An arginine, set on a helix between a lysine-bearing stretch and a hydrophobic patch, marked this site on a hemerythrin-like domain-containing protein from Cytophagales. The starting design was a 64-residue minibinder with three helices.

Target sequence: MKRHQSLIPFSKFHRSCLFLALIAKENAPDVKGYPTDLAGKIDYANSFYKQALQEHFAMESKLWNYVSSKSDLLKNIVMDLQIERNKLNDLFFALDQSRSAEILYELGDLFEKHVRKEERVLFQQIQKDLTEEELSEIPKLSA

Starting binder: MLSFEEQDDRFMKNLAQEIISSGSNSDKARRIMRAVLDIFLVDDDYDEDEIKFISSIYRYLRKQ

Here is the predicted structure of the unmutated complex.
Amino acid sequence: MKRHQSLIPFSKFHRSCLFLALIAKENAPDVKGYPTDLAGKIDYANSFYKQALQEHFAMESKLWNYVSSKSDLLKNIVMDLQIERNKLNDLFFALDQSRSAEILYELGDLFEKHVRKEERVLFQQIQKDLTEEELSEIPKLSA
Amino acid sequence: MLSFEEQDDRFMKNLAQEIISSGSNSDKARRIMRAVLDIFLVDDDYDEDEIKFISSIYRYLRKQ
């Protein structure tokens, strides 16, 4: 199913989320121009969270609040995603405080699963349950 | 200047091109290319340039 234009900005940012998840994995490949050592990866993750991800989460919360009213299925999907986001926020905080490799690896795994669920479950269901008129309101949520 | 999404996207495209140009067929190079492909396949909406990019990765993975 083609991604609706209103959701494309979220999906484009999700590429960066999946990239962070990739470099956070225990057996991550060396990626030229990005950190290969633990401390550098943690610094990148902290910077990503503070400078970009928190704003993305705020914009997504507006999206989630809007779509969760459109069907019971969407409401249930959003509830599951909110539990995961709470865990992700806890993991980012714990990562910054502890600078633990184990926290980084757990973050990488959960973050990938979370983003894939948003794209494959939530966004697909949004496109099924919302009318074109309702979809066209999504860009206005950030105004 | 560039957002994280712009920087990461540009970086991944450059990395893939560097691997293609090098002619490397190592397991490491192939794992990187599959990971980049999977990141770009996050949605089903691609412009012409993205289609060309994704196709170049498929050709690399097929070893043609």

All structures and binding effects here were computed, not measured, and may be mistaken.

## Variant 1: A29D+I32T

A29D+I32T left the design a far stronger predicted binder and became the incumbent. In binder helix 2, the smaller T32 kept isoleucine's contact with target P29, while position 29 had no stable partner before or after. Elsewhere, binder F11, E18 and D43 gained contacts with target G33, K32 and K12, respectively. This suggested a subtle reseating, attributable to neither replacement alone.

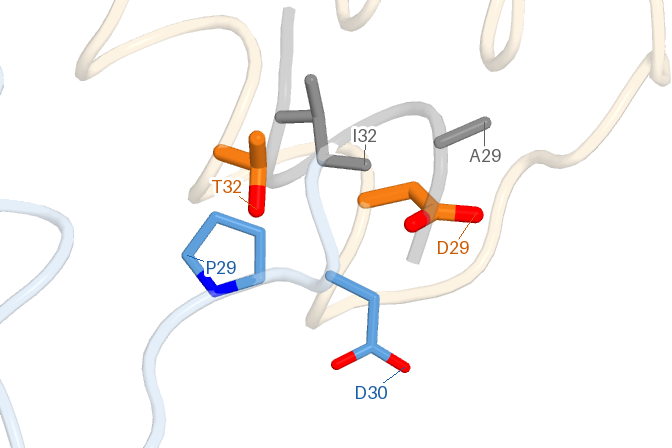
I32T and A29D near target P29 and D30, with old side chains gray, new ones orange and target residues blue. Each close-up shows one of several predicted models, with close polar atoms joined by dashes; the text follows the consensus of the predictions, so the two can differ.

## Variant 2: D8Q+L15W+A35V+E50D

Modeling suggested that, upon D8Q+L15W+A35V+E50D, the binder lost much of its affinity. Binder Q8 preserved hydrogen bonds to target S16 and Y44, V35 still met target L22, and D50 paired with target K12 as well as R15. Binder W15 and T32 both lost target P29. Crowding by the larger side chains was one possible cause.

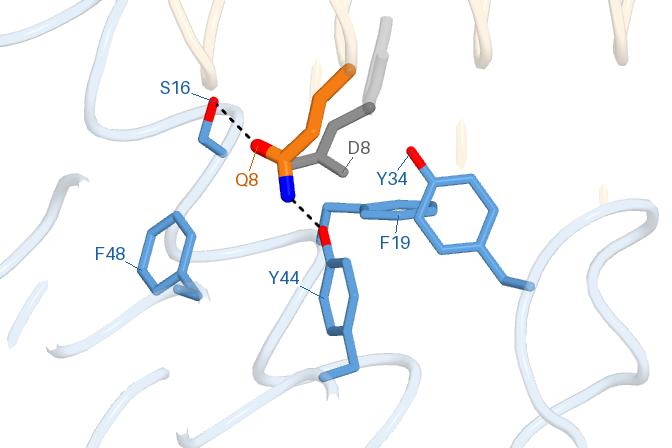
D8Q among target S16, F19, Y34, Y44 and F48.

## Variant 3: Y46H

For Y46H, the predicted result was a gain in binding, and it was carried forward. Both tyrosine and histidine at this binder loop position only grazed target R15, so the contacts did not explain the improvement.

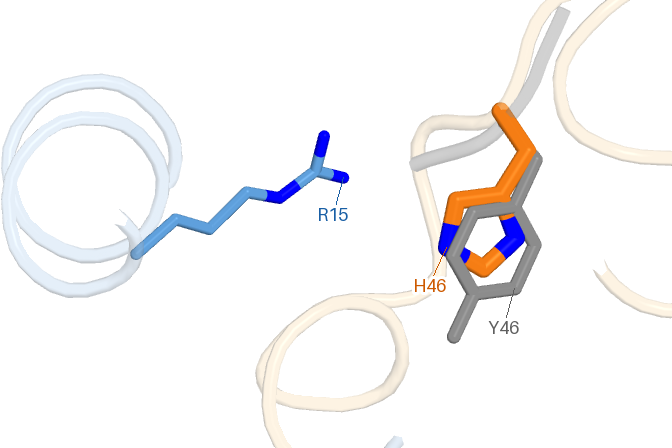
Y46H beside target R15.

## Variant 4: F11M+D45E

All told, F11M+D45E was predicted to bind more weakly than the incumbent. In helix 1, the binder's F11 ring had lain against target F19, V31, G33, Y34 and Y44, whereas methionine reached only Y34. In the loop, E45 kept the backbone hydrogen bond to target K12 but lost the salt bridge. Either loss could have contributed.

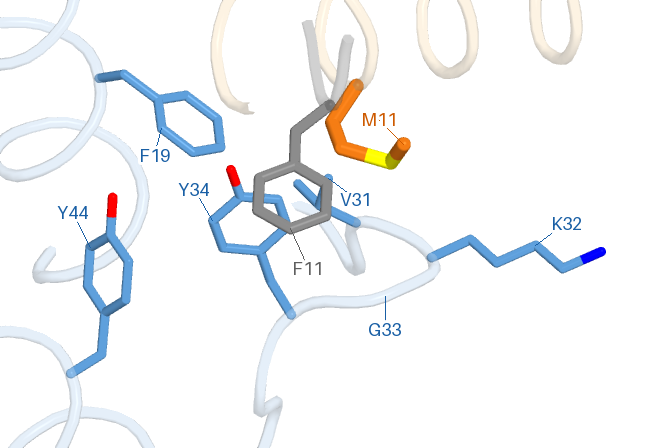
F11M with target F19, V31, G33, Y34 and Y44.

## Variant 5: E5A+E18A+D45G+E50M

E5A+E18A+D45G+E50M made for a much weaker modeled binder. Binder position 5 lost its hydrogen bond to the target F13 backbone, and position 18 its faint contact with target K32. Positions 45 and 50 gave up salt bridges to target K12 and R15. Removing four carboxylates probably suited this basic surface poorly.

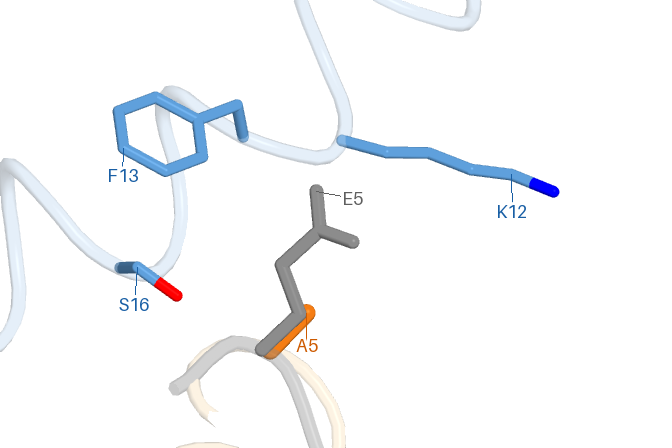
E5A near target K12, F13 and S16.

## Variant 6: E5D+D8E+K28R+D45E

With E5D+D8E+K28R+D45E, computed affinity fell sharply although every charge was conserved. The binder's shorter D5 no longer reached target F13, and its longer E45 lost the salt bridge to target K12. Binder E8 and R28 kept their predecessors' contacts. Side-chain length thus appeared to matter alongside charge.

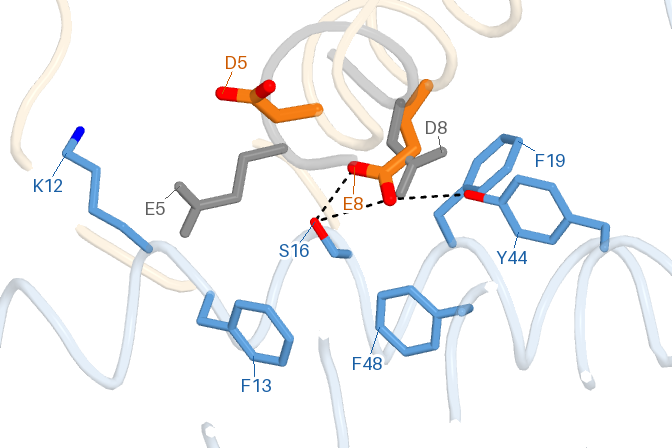
D8E and E5D with target F13, S16, F19 and Y44.

## Variant 7: V42L+E50Q

Predicted binding for V42L+E50Q came out level with the incumbent, which stayed. In the binder loop, leucine traded target S11 for H14, R15 and L18 while keeping E119. In helix 3, neutral Q50 lost the salt bridge to target R15. A packing gain may have offset an electrostatic loss.

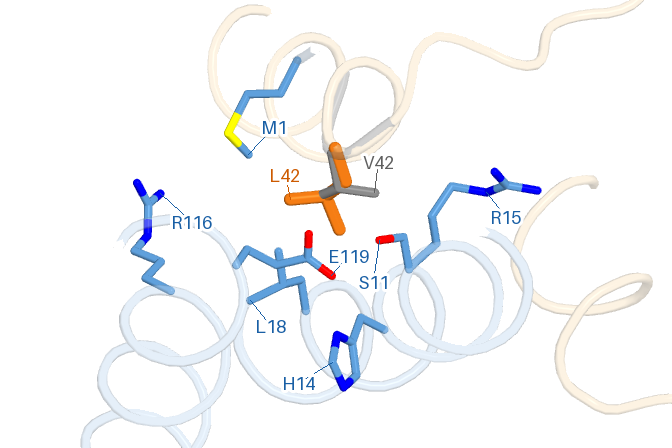
V42L among target S11, H14, R15, L18 and E119.

## Variant 8: F4E+M12L+I39D+D43R

Overall, F4E+M12L+I39D+D43R was expected to bind far more weakly, and could not be placed reliably on the target. Previously, binder F4 had rested against target Y44 and F48, M12 against F19, and I39 against R15 and L18, while D43 paired with target K12 and R15. Charging two hydrophobic positions and reversing an acid plausibly disrupted that fit.

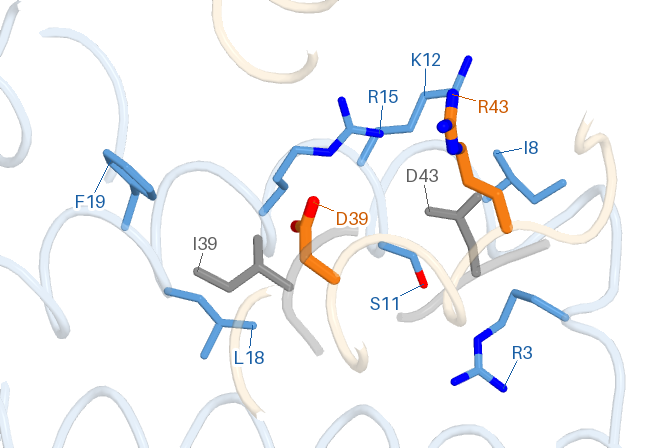
D43R and I39D with target R3, K12, R15 and L18.

## Variant 9: Q7M+D8A+F11A+V42L

Q7M+D8A+F11A+V42L yielded a stronger predicted binder and became the incumbent. In binder helix 1, M7 brushed target Y34, A8 stayed against target S16 and F19 without aspartate's hydrogen bonds, and A11 retained target F19 and Y34. Binder L42 added contacts with target H14 and L18 and a backbone hydrogen bond to R3. Leucine may have helped, as in variant 7, but was never tested alone.

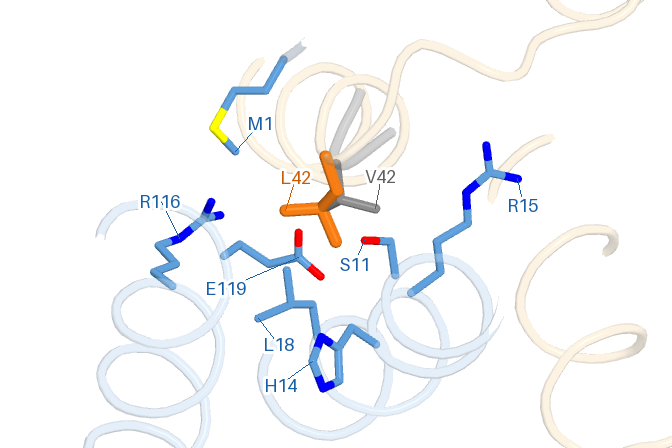
V42L with target H14, L18 and E119.

## Variant 10: E18Q+D45P

Modeling indicated that E18Q+D45P cost the new incumbent affinity. Binder position 18 remained marginally in touch with target K32. At position 45, proline lost both the salt bridge and the backbone hydrogen bond to target K12. Lacking a carboxylate and a backbone NH, it was the likelier cause.

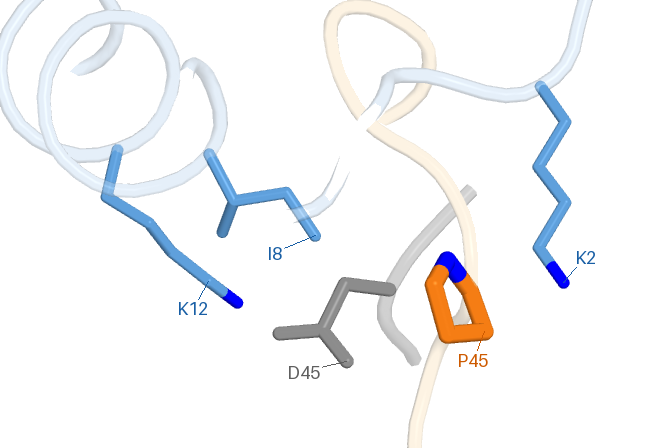
D45P near target K2, I8 and K12.

## Variant 11: F40H

The computed result for F40H was parity, and the incumbent stood. Phenylalanine in binder helix 2 had leaned on target R15, whereas histidine only skimmed it, suggesting that this contact contributed little.

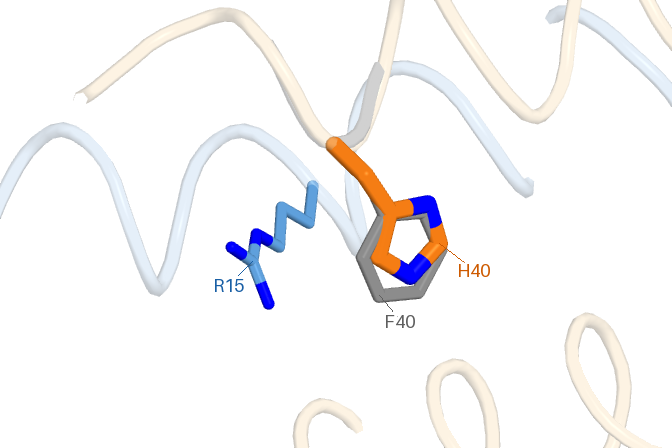
F40H beside target R15.

## Variant 12: E5K+E50V

On balance, E5K+E50V bound more weakly in the prediction. Binder K5 lost target F13 and placed a positive charge beside target K12, while V50 forfeited the salt bridge to target R15. Both plausibly worsened the charge match.

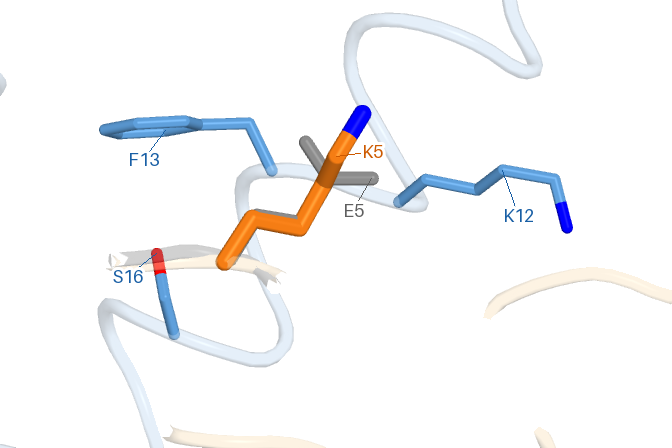
E5K near target K12, F13 and S16.

## Variant 13: F4W+D45S

F4W+D45S left an about equally good predicted binder and was not kept. Tryptophan met the same target residues as phenylalanine: Y44, S47, F48, Q51 and A52. Binder S45 lost the salt bridge to target K12 but, unlike proline, preserved the backbone hydrogen bond. The charge there seemed dispensable in this pairing.

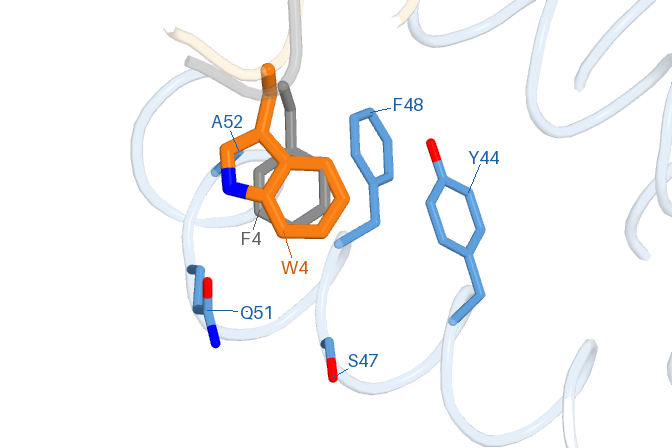
F4W against target Y44, S47, F48, Q51 and A52.

## Variant 14: E18D+A35S+I39L+E50P

Upon E18D+A35S+I39L+E50P, modeled affinity dropped steeply. Binder D18 lost a faint contact with target K32, S35 still grazed target L22, and L39 kept target R15 and L18. Binder P50 lost the salt bridge to that arginine and may also have distorted helix 3.

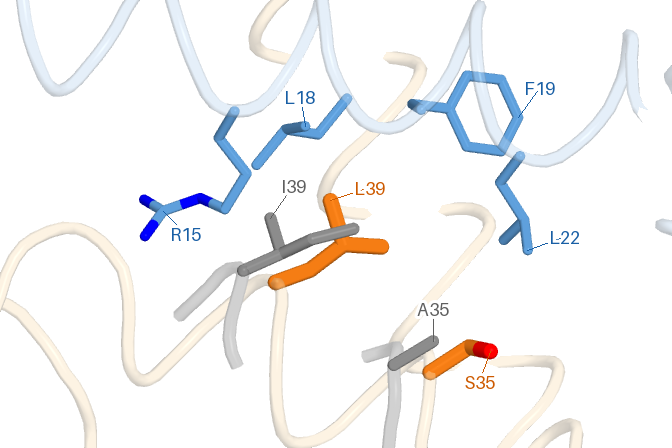
I39L and A35S with target R15, L18, F19 and L22.

## Variant 15: E50W

For E50W alone, predicted binding showed a loss relative to the incumbent. Glutamate had paired with target R15, while tryptophan found no lasting partner. This was the most direct evidence that the acid in helix 3 was useful.

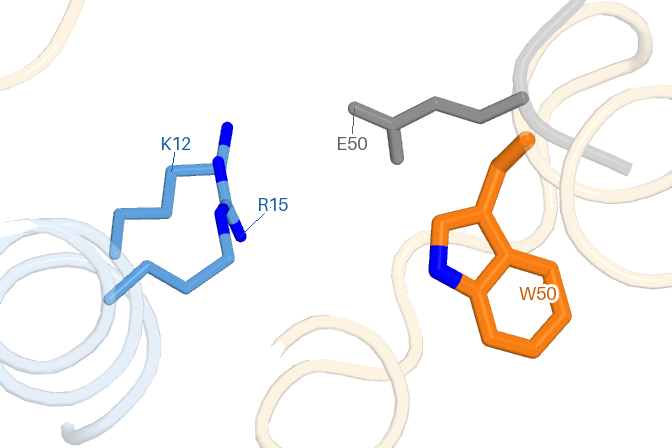
E50W near target K12 and R15.

## Variant 16: E18Y

All told, E18Y was predicted to bind much like the incumbent, which remained. Glutamate had scarcely reached target K32 and tyrosine made no consistent contact, as befitted a peripheral position in binder helix 1.

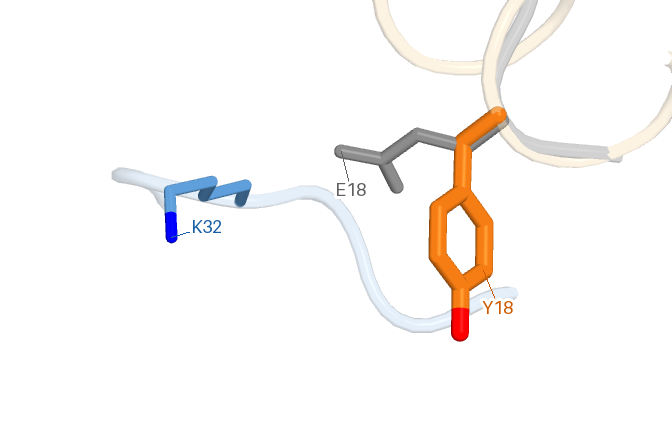
E18Y near target K32.

## Variant 17: D43W+E50W

D43W+E50W gave a comparable modeled binder and was not adopted. Binder W50 again lost target R15. In the loop, W43 gave up the salt bridge to target K12 but lay against R3, S11, K12 and R15. Since E50W alone had been unfavorable, W43 apparently compensated, perhaps through cation–π interactions.

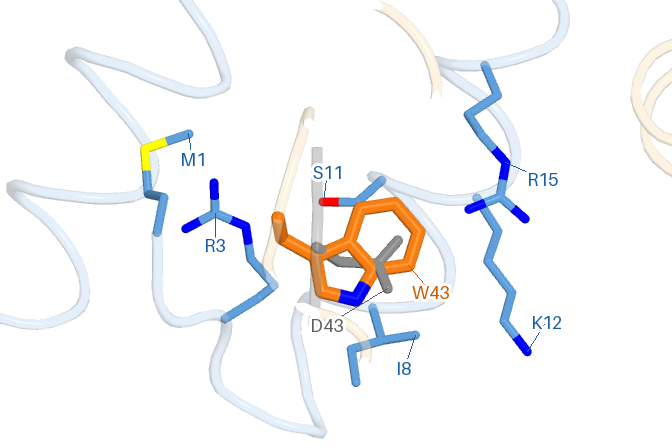
D43W among target R3, S11, K12 and R15.

## Variant 18: D9V+K28F+D38S+D47T

Modeling suggested that the binder retained its affinity upon D9V+K28F+D38S+D47T, so the incumbent stayed. Binder V9 touched target R15 without aspartate's salt bridge, and F28 exchanged a hydrogen bond to the target A28 backbone for packing along N27, A28 and P29. Binder S38 gained a hydrogen bond to target R116, while position 47 stayed unengaged. Gains and losses may have canceled.

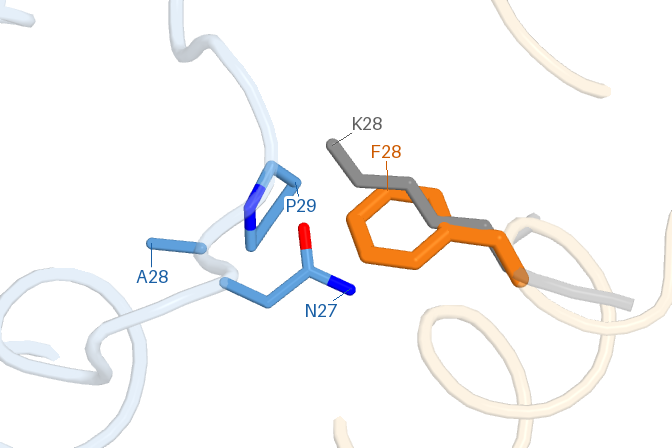
K28F beside target N27, A28 and P29.

## The resulting design

The best design was variant 9, carrying Q7M+D8A+F11A+A29D+I32T+V42L+Y46H. It was predicted to bind far more strongly than the start, with a confidently modeled interface.

Final binder: MLSFEEMADRAMKNLAQEIISSGSNSDKDRRTMRAVLDIFLLDDDHDEDEIKFISSIYRYLRKQ

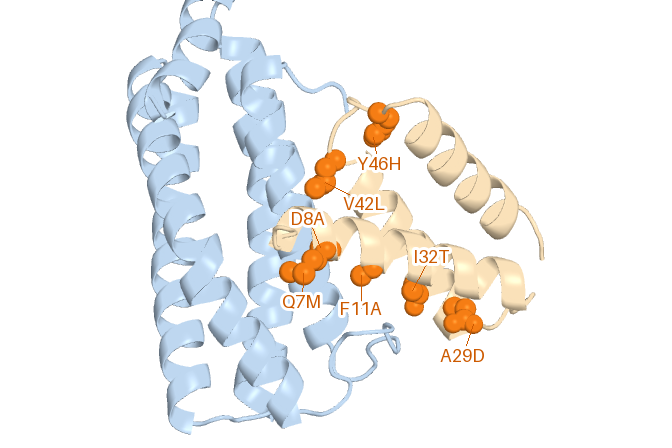
The final complex, with the target pale blue, the binder pale orange and side chains that differ from the start as orange spheres.

## What the predictions favored

In binder helix 1, the predictions favored an aromatic residue at position 4 against target Y44 and F48, with A8, A11 and M12 around target F19. The two alanines were tested only alongside M7 and L42. Binder T32 sat against target P29, and the aliphatic I39 and L42 covered target L18. Binder H46 helped for no evident reason.

Around target K12 and R15, the favored binder was acidic, with glutamate at positions 5 and 50 and aspartate at 9, 43 and 45. In particular combinations, V9, W43, S45 and Q50 were tolerated, so no one salt bridge appeared indispensable. Binder positions 18 and 40 each accepted a single replacement.

The predictions argued against replacing binder E50 without compensation. On the evidence of combined replacements, they also disfavored stripping several acids at once, changing acid length at positions 5 and 45, charging positions 4 and 39, adding positive charge at 5 or 43, and placing proline at 45 or 50.